The target was a carrier domain-containing protein from Hyphomicrobiales.

Target sequence: MPEVLPGDELVAFLVRRIAALTKQDEASIGLETSLVDAGLQSIDAVLLCGEVEDAFQVELDPALIFDHETLGSFAAAVKGLMAA

Starting nanobody, numbered sequentially along the chain: QVQLQESGGGLVQPGGSLRLSCSASGSSSPFALMGWYRQALGKQRELVANISDDGVTTYIDSVKGRFTISRDNAKNMVYLQMNSLKPEDTAVYFCNALLFDEENPLYLIDYWGQGTQVTVSS

Structure prediction before any mutation:
Amino acid sequence: MPEVLPGDELVAFLVRRIAALTKQDEASIGLETSLVDAGLQSIDAVLLCGEVEDAFQVELDPALIFDHETLGSFAAAVKGLMAA
Amino acid sequence: QVQLQESGGGLVQPGGSLRLSCSASGSSSPFALMGWYRQALGKQRELVANISDDGVTTYIDSVKGRFTISRDNAKNMVYLQMNSLKPEDTAVYFCNALLFDEENPLYLIDYWGQGTQVTVSS
Repeated sequence: MPEVLPGDELVAFLVRRIAALTKQDEASIGLETSLVDAGLQSIDAVLLCGEVEDAFQVELDPALIFDHETLGSFAAAVKGLMAA
Repeated sequence: QVQLQESGGGLVQPGGSLRLSCSASGSSSPFALMGWYRQALGKQRELVANISDDGVTTYIDSVKGRFTISRDNAKNMVYLQMNSLKPEDTAVYFCNALLFDEENPLYLIDYWGQGTQVTVSS
């Protein structure tokens, strides 16, 4: 069972998981990456959000990931949902 | 050095309105997220609303339909329009902003204002 991760690991976690889900190298995924252009599918978004919820103890609407233009914008929004 | 300055708080009757403003300075990069938290006496600080640099907003349920967050990225300003105010909205309201660290971009850094008091009382 994965332990709850510190919030400062969120971006690294997202990079790693998105690279795996889209079958790309982690080096090609950055804060400026468009998640749509990277090829993240709706099923992948649901899986990713579930993983983030479990790892960081937040509640996410999977649609949120596609509301944002970039990984960086999405990551900031998720960080804003974590305990203040 | 990043600094946040709130304004617009005050005393208002139930049903009234206030507009909070927050000015952010000291960053050469856009803030990834700006928002408002509030802390009532004897309670923990809670999110009220936030807005990303691409305009996506989040509100807690108790303020939906009454409060509207907006931002002006060119001026590094964030605003909270508070309508139909209720006594339970009484709190110190804090501006918050998130910025990716220039030296380690995997880190988001929180910045906080000093707070502005909003009091809703008949």

Every structure and binding outcome here is a computed prediction, with no measured affinity behind it.

We begin with the starting nanobody as the reference and the mutation L33W, in CDR1. The binder's Leu33 rested against Ala76 and Ala77 on a target helix. The predicted effect was strongly negative. No reliable binding pose emerged, perhaps because tryptophan was too bulky to sit so close to the helix.

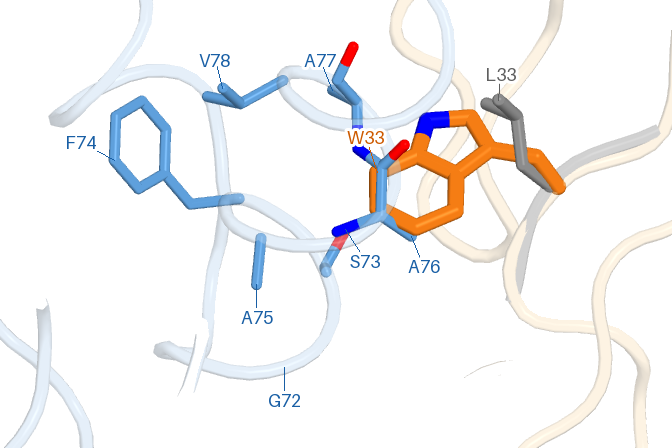
L33W laid onto the reference pose, with the old side chain gray, the new one orange, and target residues Gly72 to Val78 blue. In every panel, a dashed line is a polar contact in that particular model; a bond that most other predictions lack is treated as absent in the text.

The next variant paired L33V with N50Y in CDR2. While Leu33 covered the target's alanines, the binder's Asn50 only grazed target Gly80. The pair came out far behind in the prediction, without a dependable pose. Valine may have been too short or tyrosine too large, but their effects could not be separated.

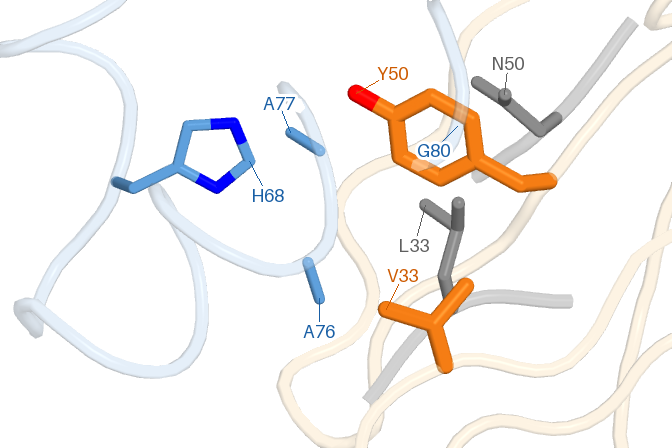
L33V and N50Y beside target His68, Ala76, Ala77 and Gly80.

Then came A32D with D54E. The binder's Ala32 brushed target Ala76, and its Asp54, in CDR2, lay against target Glu69, hydrogen bonding to that residue's backbone and to target Ser73. Together the mutations were predicted to be very damaging, and the complex became uncertain. A charge near the helix or an overlong acidic side chain could each have been responsible.

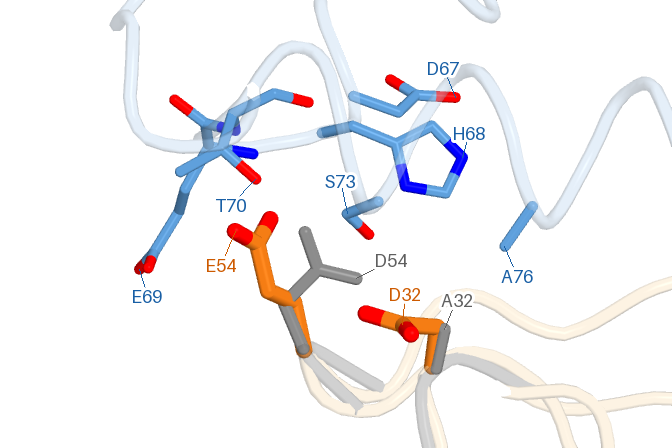
A32D and D54E on the reference pose, near target Glu69, Ser73 and Ala76.

D54N changed that same aspartate alone, placing an amide where the acid had met target Glu69 and Ser73. It was expected to hurt badly, and no convincing pose remained. Since asparagine is nearly the same size, the site probably depended on the carboxylate's charge or its ability to accept hydrogen bonds.

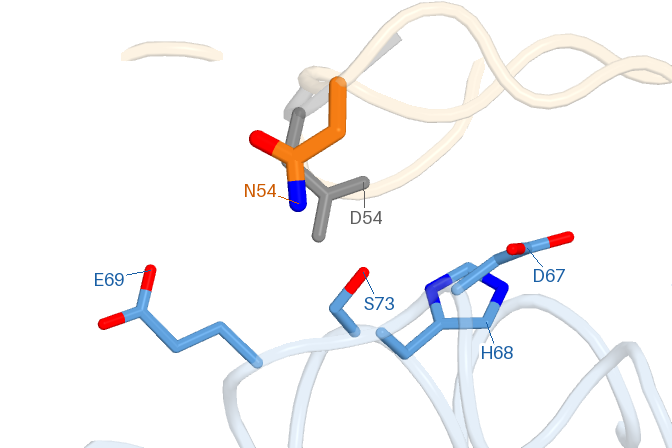
D54N with target Asp67, His68, Glu69 and Ser73.

Nearby in CDR2, S52T added a methyl group to a serine that lightly touched target His68 and Ser73. This was predicted to be tolerated, with no real gain, so the reference stayed. Thr52 formed a hydrogen bond to target Ser73, but the binder's Leu33 lost target Ala77 and its Leu108 lost target Ala76. Those changes may have cancelled out.

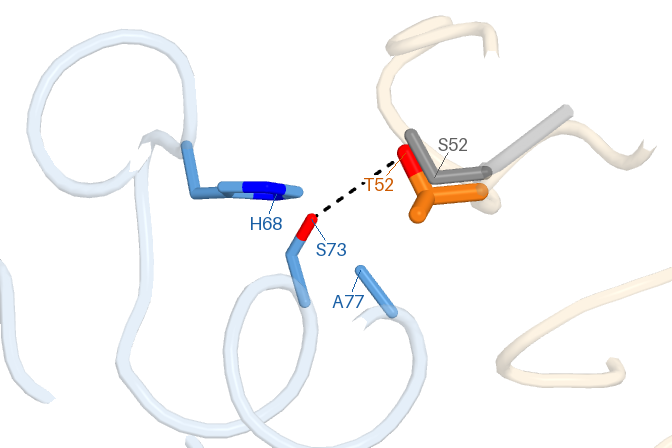
S52T with target His68, Ser73 and Ala77.

In CDR3, L108K replaced a leucine lying against target Ala76 and Lys79. The prediction put this variant far behind and could not place it reliably. Lysine would bring a positive charge to a nonpolar contact beside the target's own lysine, a plausible mismatch.

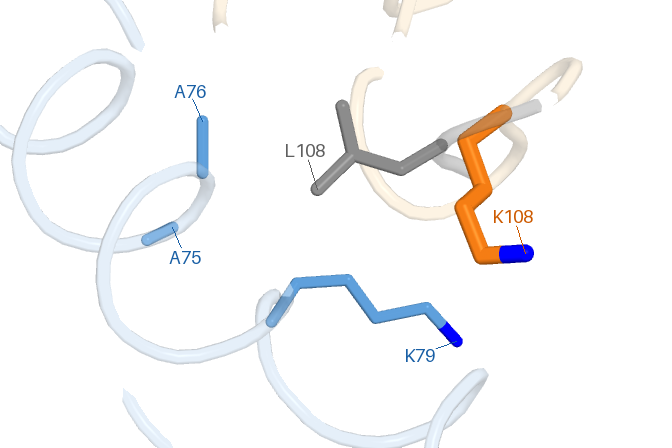
L108K on the reference pose, facing target Ala75, Ala76 and Lys79.

L33D put an acid in place of the leucine covering target Ala76 and Ala77. It was predicted to be severely damaging, with no trustworthy pose. Burying a carboxylate against methyl groups strips away its water and offers no polar partner in return, which likely explained the result.

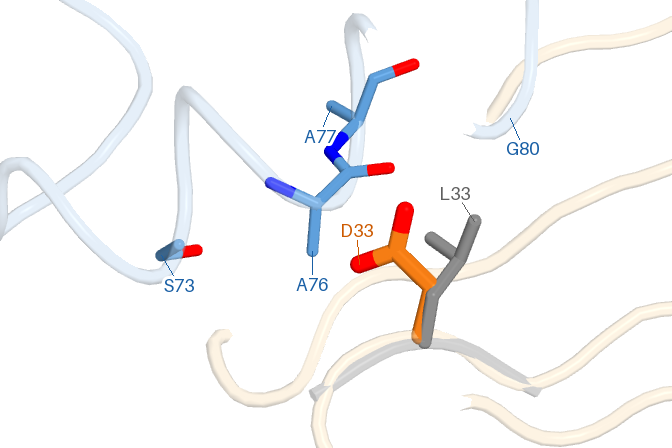
L33D on the reference pose, near target Ser73, Ala76, Ala77 and Gly80.

F100R and D110R brought two arginines into CDR3. The binder's Phe100 had sat against target Leu31 and Gly72, while its Asp110 just reached target Lys79. The predicted effect was sharply negative, and the binding mode was unresolved. Losing the aromatic contact may have mattered, as may adding positive charge near that lysine.

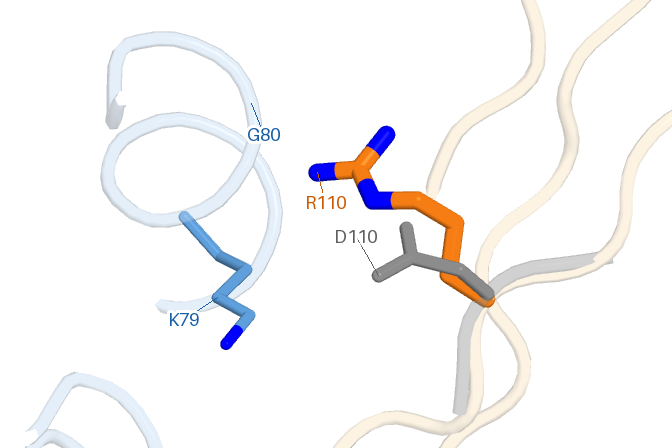
D110R on the reference pose, beside target Lys79 and Gly80.

A32G removed the CDR1 methyl group that skimmed target Ala76. The mutation was expected to hurt greatly and gave no settled pose. So faint a contact did not explain the loss, although glycine might have loosened the loop next to the binder's Leu33.

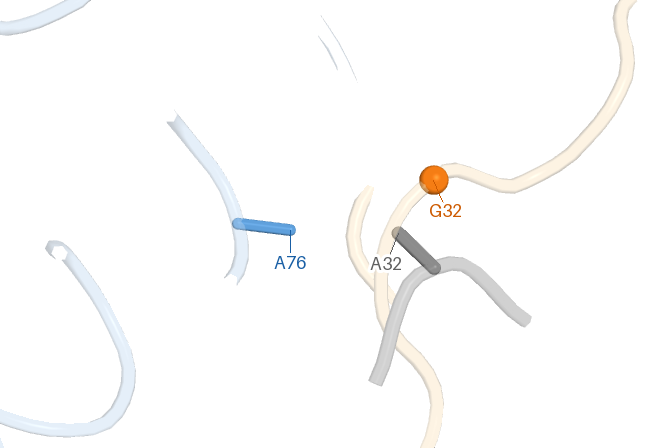
A32G next to target Ala76.

With L33F, an aromatic ring replaced the leucine on target Ala76 and Ala77. This variant fell far behind in the prediction and lacked a credible pose. Phenylalanine is hydrophobic too, so the position seemed to select for size and shape as well.

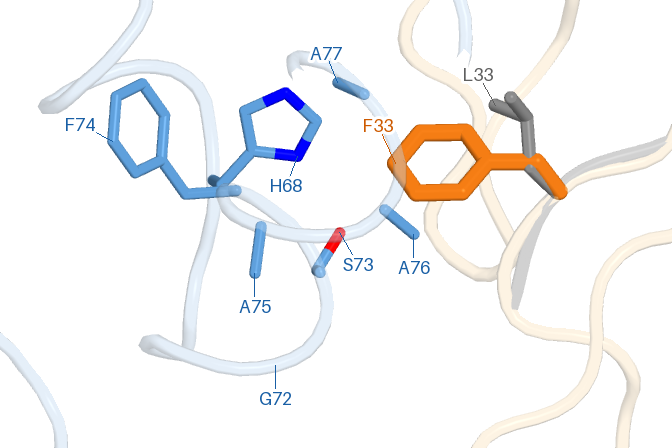
L33F on the reference pose, with target His68 and Gly72 to Ala77.

L98F made the same exchange in CDR3, where the binder's Leu98 contacted target Ala76 and Lys79. The predicted effect was negative. The ring kept Lys79 but traded Ala76 for Gly80 on the target, suggesting that leucine fitted this stretch of helix better.

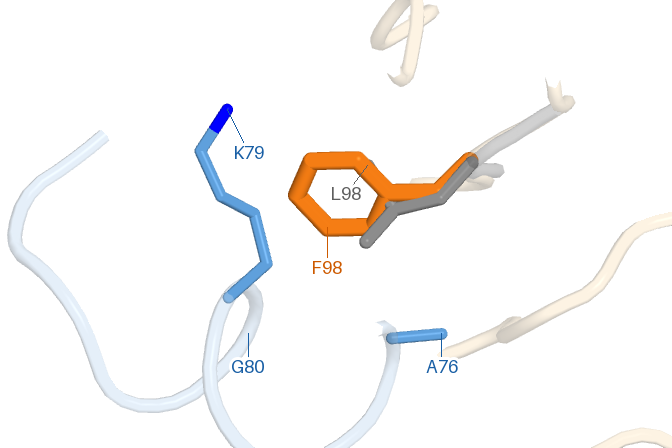
L98F against target Ala76, Lys79 and Gly80.

Another variant combined S52N with Y107D. The binder's Ser52 made glancing contact with target His68 and Ser73, as did its Tyr107, in CDR3, with target Asp8. The combination was predicted to be highly damaging and left the pose in doubt. Repulsion between the aspartates was one possible cause, and crowding by asparagine another.

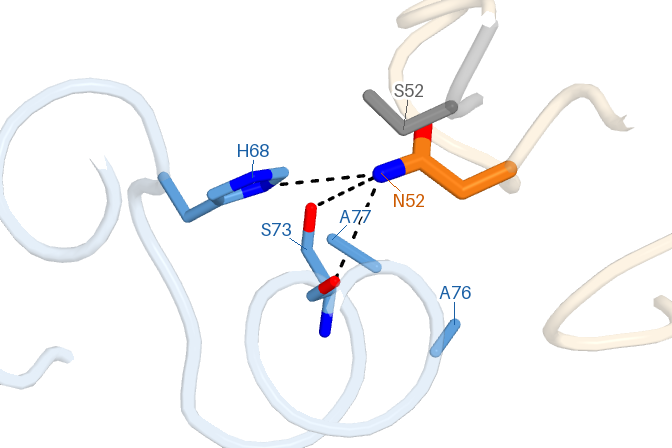
S52N among target His68, Ser73, Ala76 and Ala77.

E103R and L106Y both lay in CDR3. The binder's Glu103 had no consistent contact with the target, and its Leu106 leaned on target Val11. This variant came out ahead in the prediction and became the reference, carrying both mutations forward. Tyr106 spread across target Val11, Ala12 and Val15, while Arg103 found no stable partner and the binder's framework Tyr37 lost target Ala84. Broader coverage of a nonpolar helical patch was the likeliest reason, though neither mutation was tested alone.

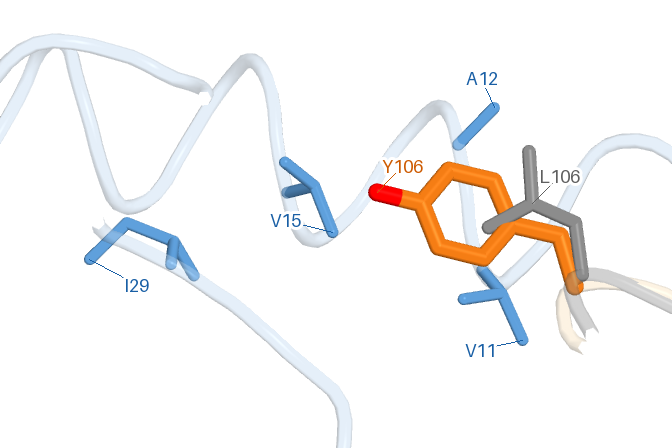
L106Y with target Val11, Ala12, Val15 and Ile29.

On that background came L33R and Y106F, altering the leucine on target Ala76 and Ala77 and the tyrosine on target Val11, Ala12 and Val15. They were expected to hurt severely, and no clear pose was found. A long, charged arginine against the alanines seemed more suspect than a missing hydroxyl, but the pairing left that open.

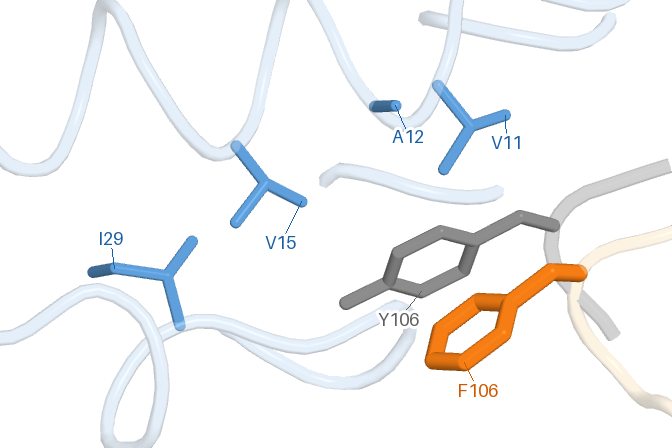
Y106F on the reference pose, near target Val11, Ala12, Val15 and Ile29.

L108Y enlarged the CDR3 leucine that rested on target Ala76 and Lys79. It came out behind in the prediction. Tyr108 kept target Lys79 and reached Gly7 but left Ala76, while the binder's Pro105 picked up target Leu31. The ring may have shifted the loop, with the new contacts failing to make up for a poorer fit.

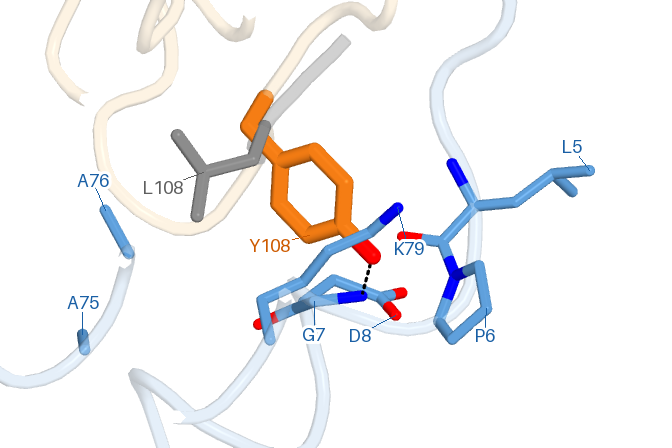
L108Y with target Gly7, Asp8, Ala76 and Lys79.

Next, L33Y accompanied Y106N. In the reference, these binder positions covered the target's Ala76 and Ala77 and its patch around Val11, respectively. The predicted effect was heavily negative, with no secure placement of the nanobody. Tyrosine could have crowded the first site, and a small polar asparagine could have left the second uncovered.

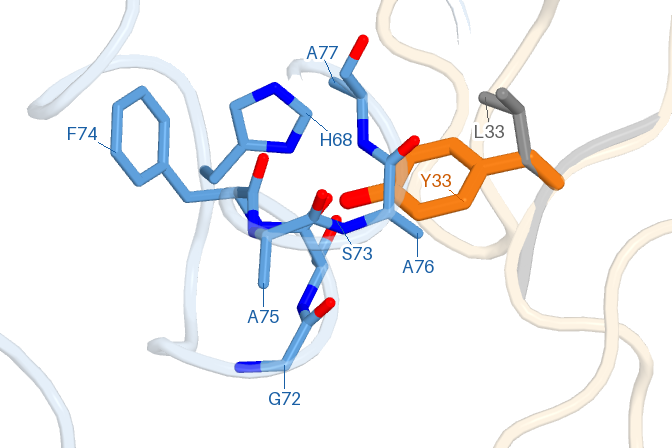
L33Y on the reference pose, with target His68 and Gly72 to Ala77.

Y107I replaced a CDR3 tyrosine that, in the current reference, pressed against target Asp8. The mutation was predicted to be advantageous and joined E103R and L106Y in the reference. Ile107 touched the same aspartate, so the contacts did not explain the gain. Its branched side chain may have steadied the loop.

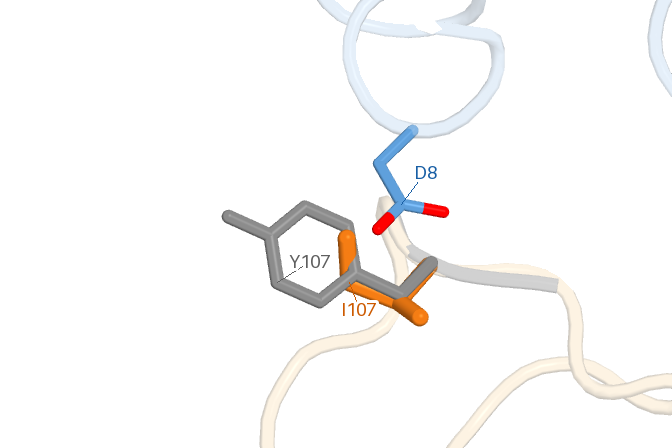
Y107I beside target Asp8.

L33T was then combined with S52T. The binder's Leu33 still lay on target Ala76 and Ala77, and its Ser52 grazed target His68 and Ser73. The prediction placed this variant behind the reference. Thr33 held only Ala76, while Thr52 merely brushed the target's His68, Ser73 and Ala77. Because S52T alone had been tolerated, the smaller, more polar residue at 33 was the likelier cause, although the background had since changed.

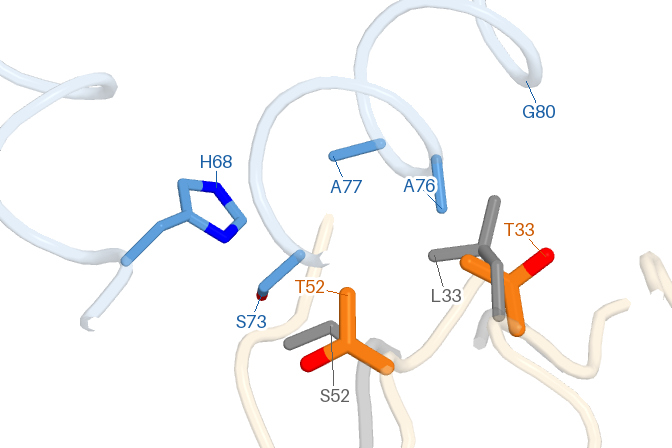
L33T and S52T near target His68, Ser73, Ala76 and Ala77.

S52A removed the hydroxyl from that serine at the edge of target His68 and Ser73. It was expected to help, and the variant became the reference. Ala52 itself made the same light contacts, but its neighbours changed partners. The binder's Asp53 gained a hydrogen bond to target Ser73, while its Asp54 gave up that bond, settled against target His68 and hydrogen bonded to it. Farther away, the binder's Trp112 lost target Ala84. The smaller side chain may have let the aspartates arrange themselves more favorably.

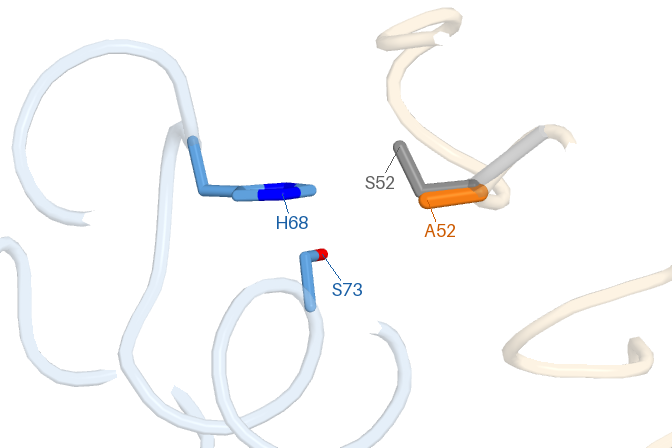
S52A with target His68 and Ser73.

That variant, carrying S52A, E103R, L106Y and Y107I, was the best overall. It came out far ahead of the starting nanobody in the prediction, with moderate confidence in its modelled interface.

Final sequence: QVQLQESGGGLVQPGGSLRLSCSASGSSSPFALMGWYRQALGKQRELVANIADDGVTTYIDSVKGRFTISRDNAKNMVYLQMNSLKPEDTAVYFCNALLFDERNPYILIDYWGQGTQVTVSS

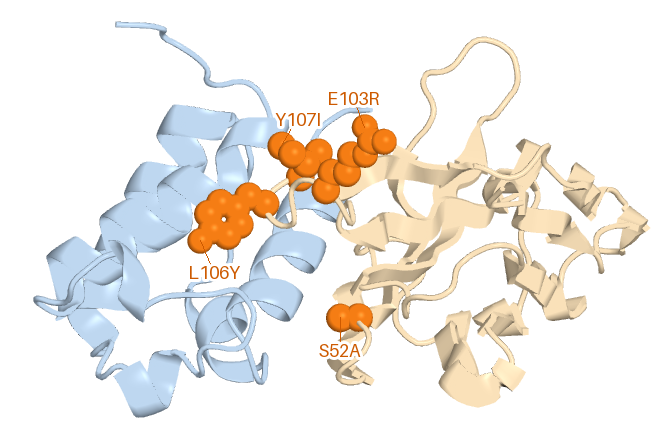
The whole final complex, with the target pale blue, the binder pale orange, and the side chains from S52A, E103R, L106Y and Y107I as orange spheres.

So what did this target want from a binder? The predictions favored medium-sized aliphatic side chains around its Ala76, supplied by the binder's Leu33, Leu98 and Leu108. Position 33 looked especially demanding, since every variant that altered it fell behind. Around this core, the binder's Phe100 covered target Leu31 and Gly72, its Val56 met target Asp67 and His68, and its Tyr37 hydrogen bonded to the backbone of target Gly80.

In CDR2, the predictions favored a small alanine at 52, with Asp53 and Asp54 providing hydrogen bonds to the target's Ser73, His68 and Glu69 backbone. In CDR3, they favored isoleucine at 107 and probably a broad aromatic side chain at 106 over target Val11, Ala12 and Val15, though that tyrosine arrived together with Arg103.

They argued against aromatic rings in place of any core leucine, charge at binder positions 33 or 108, glycine at 32, and even close substitutes for the binder's Asp54.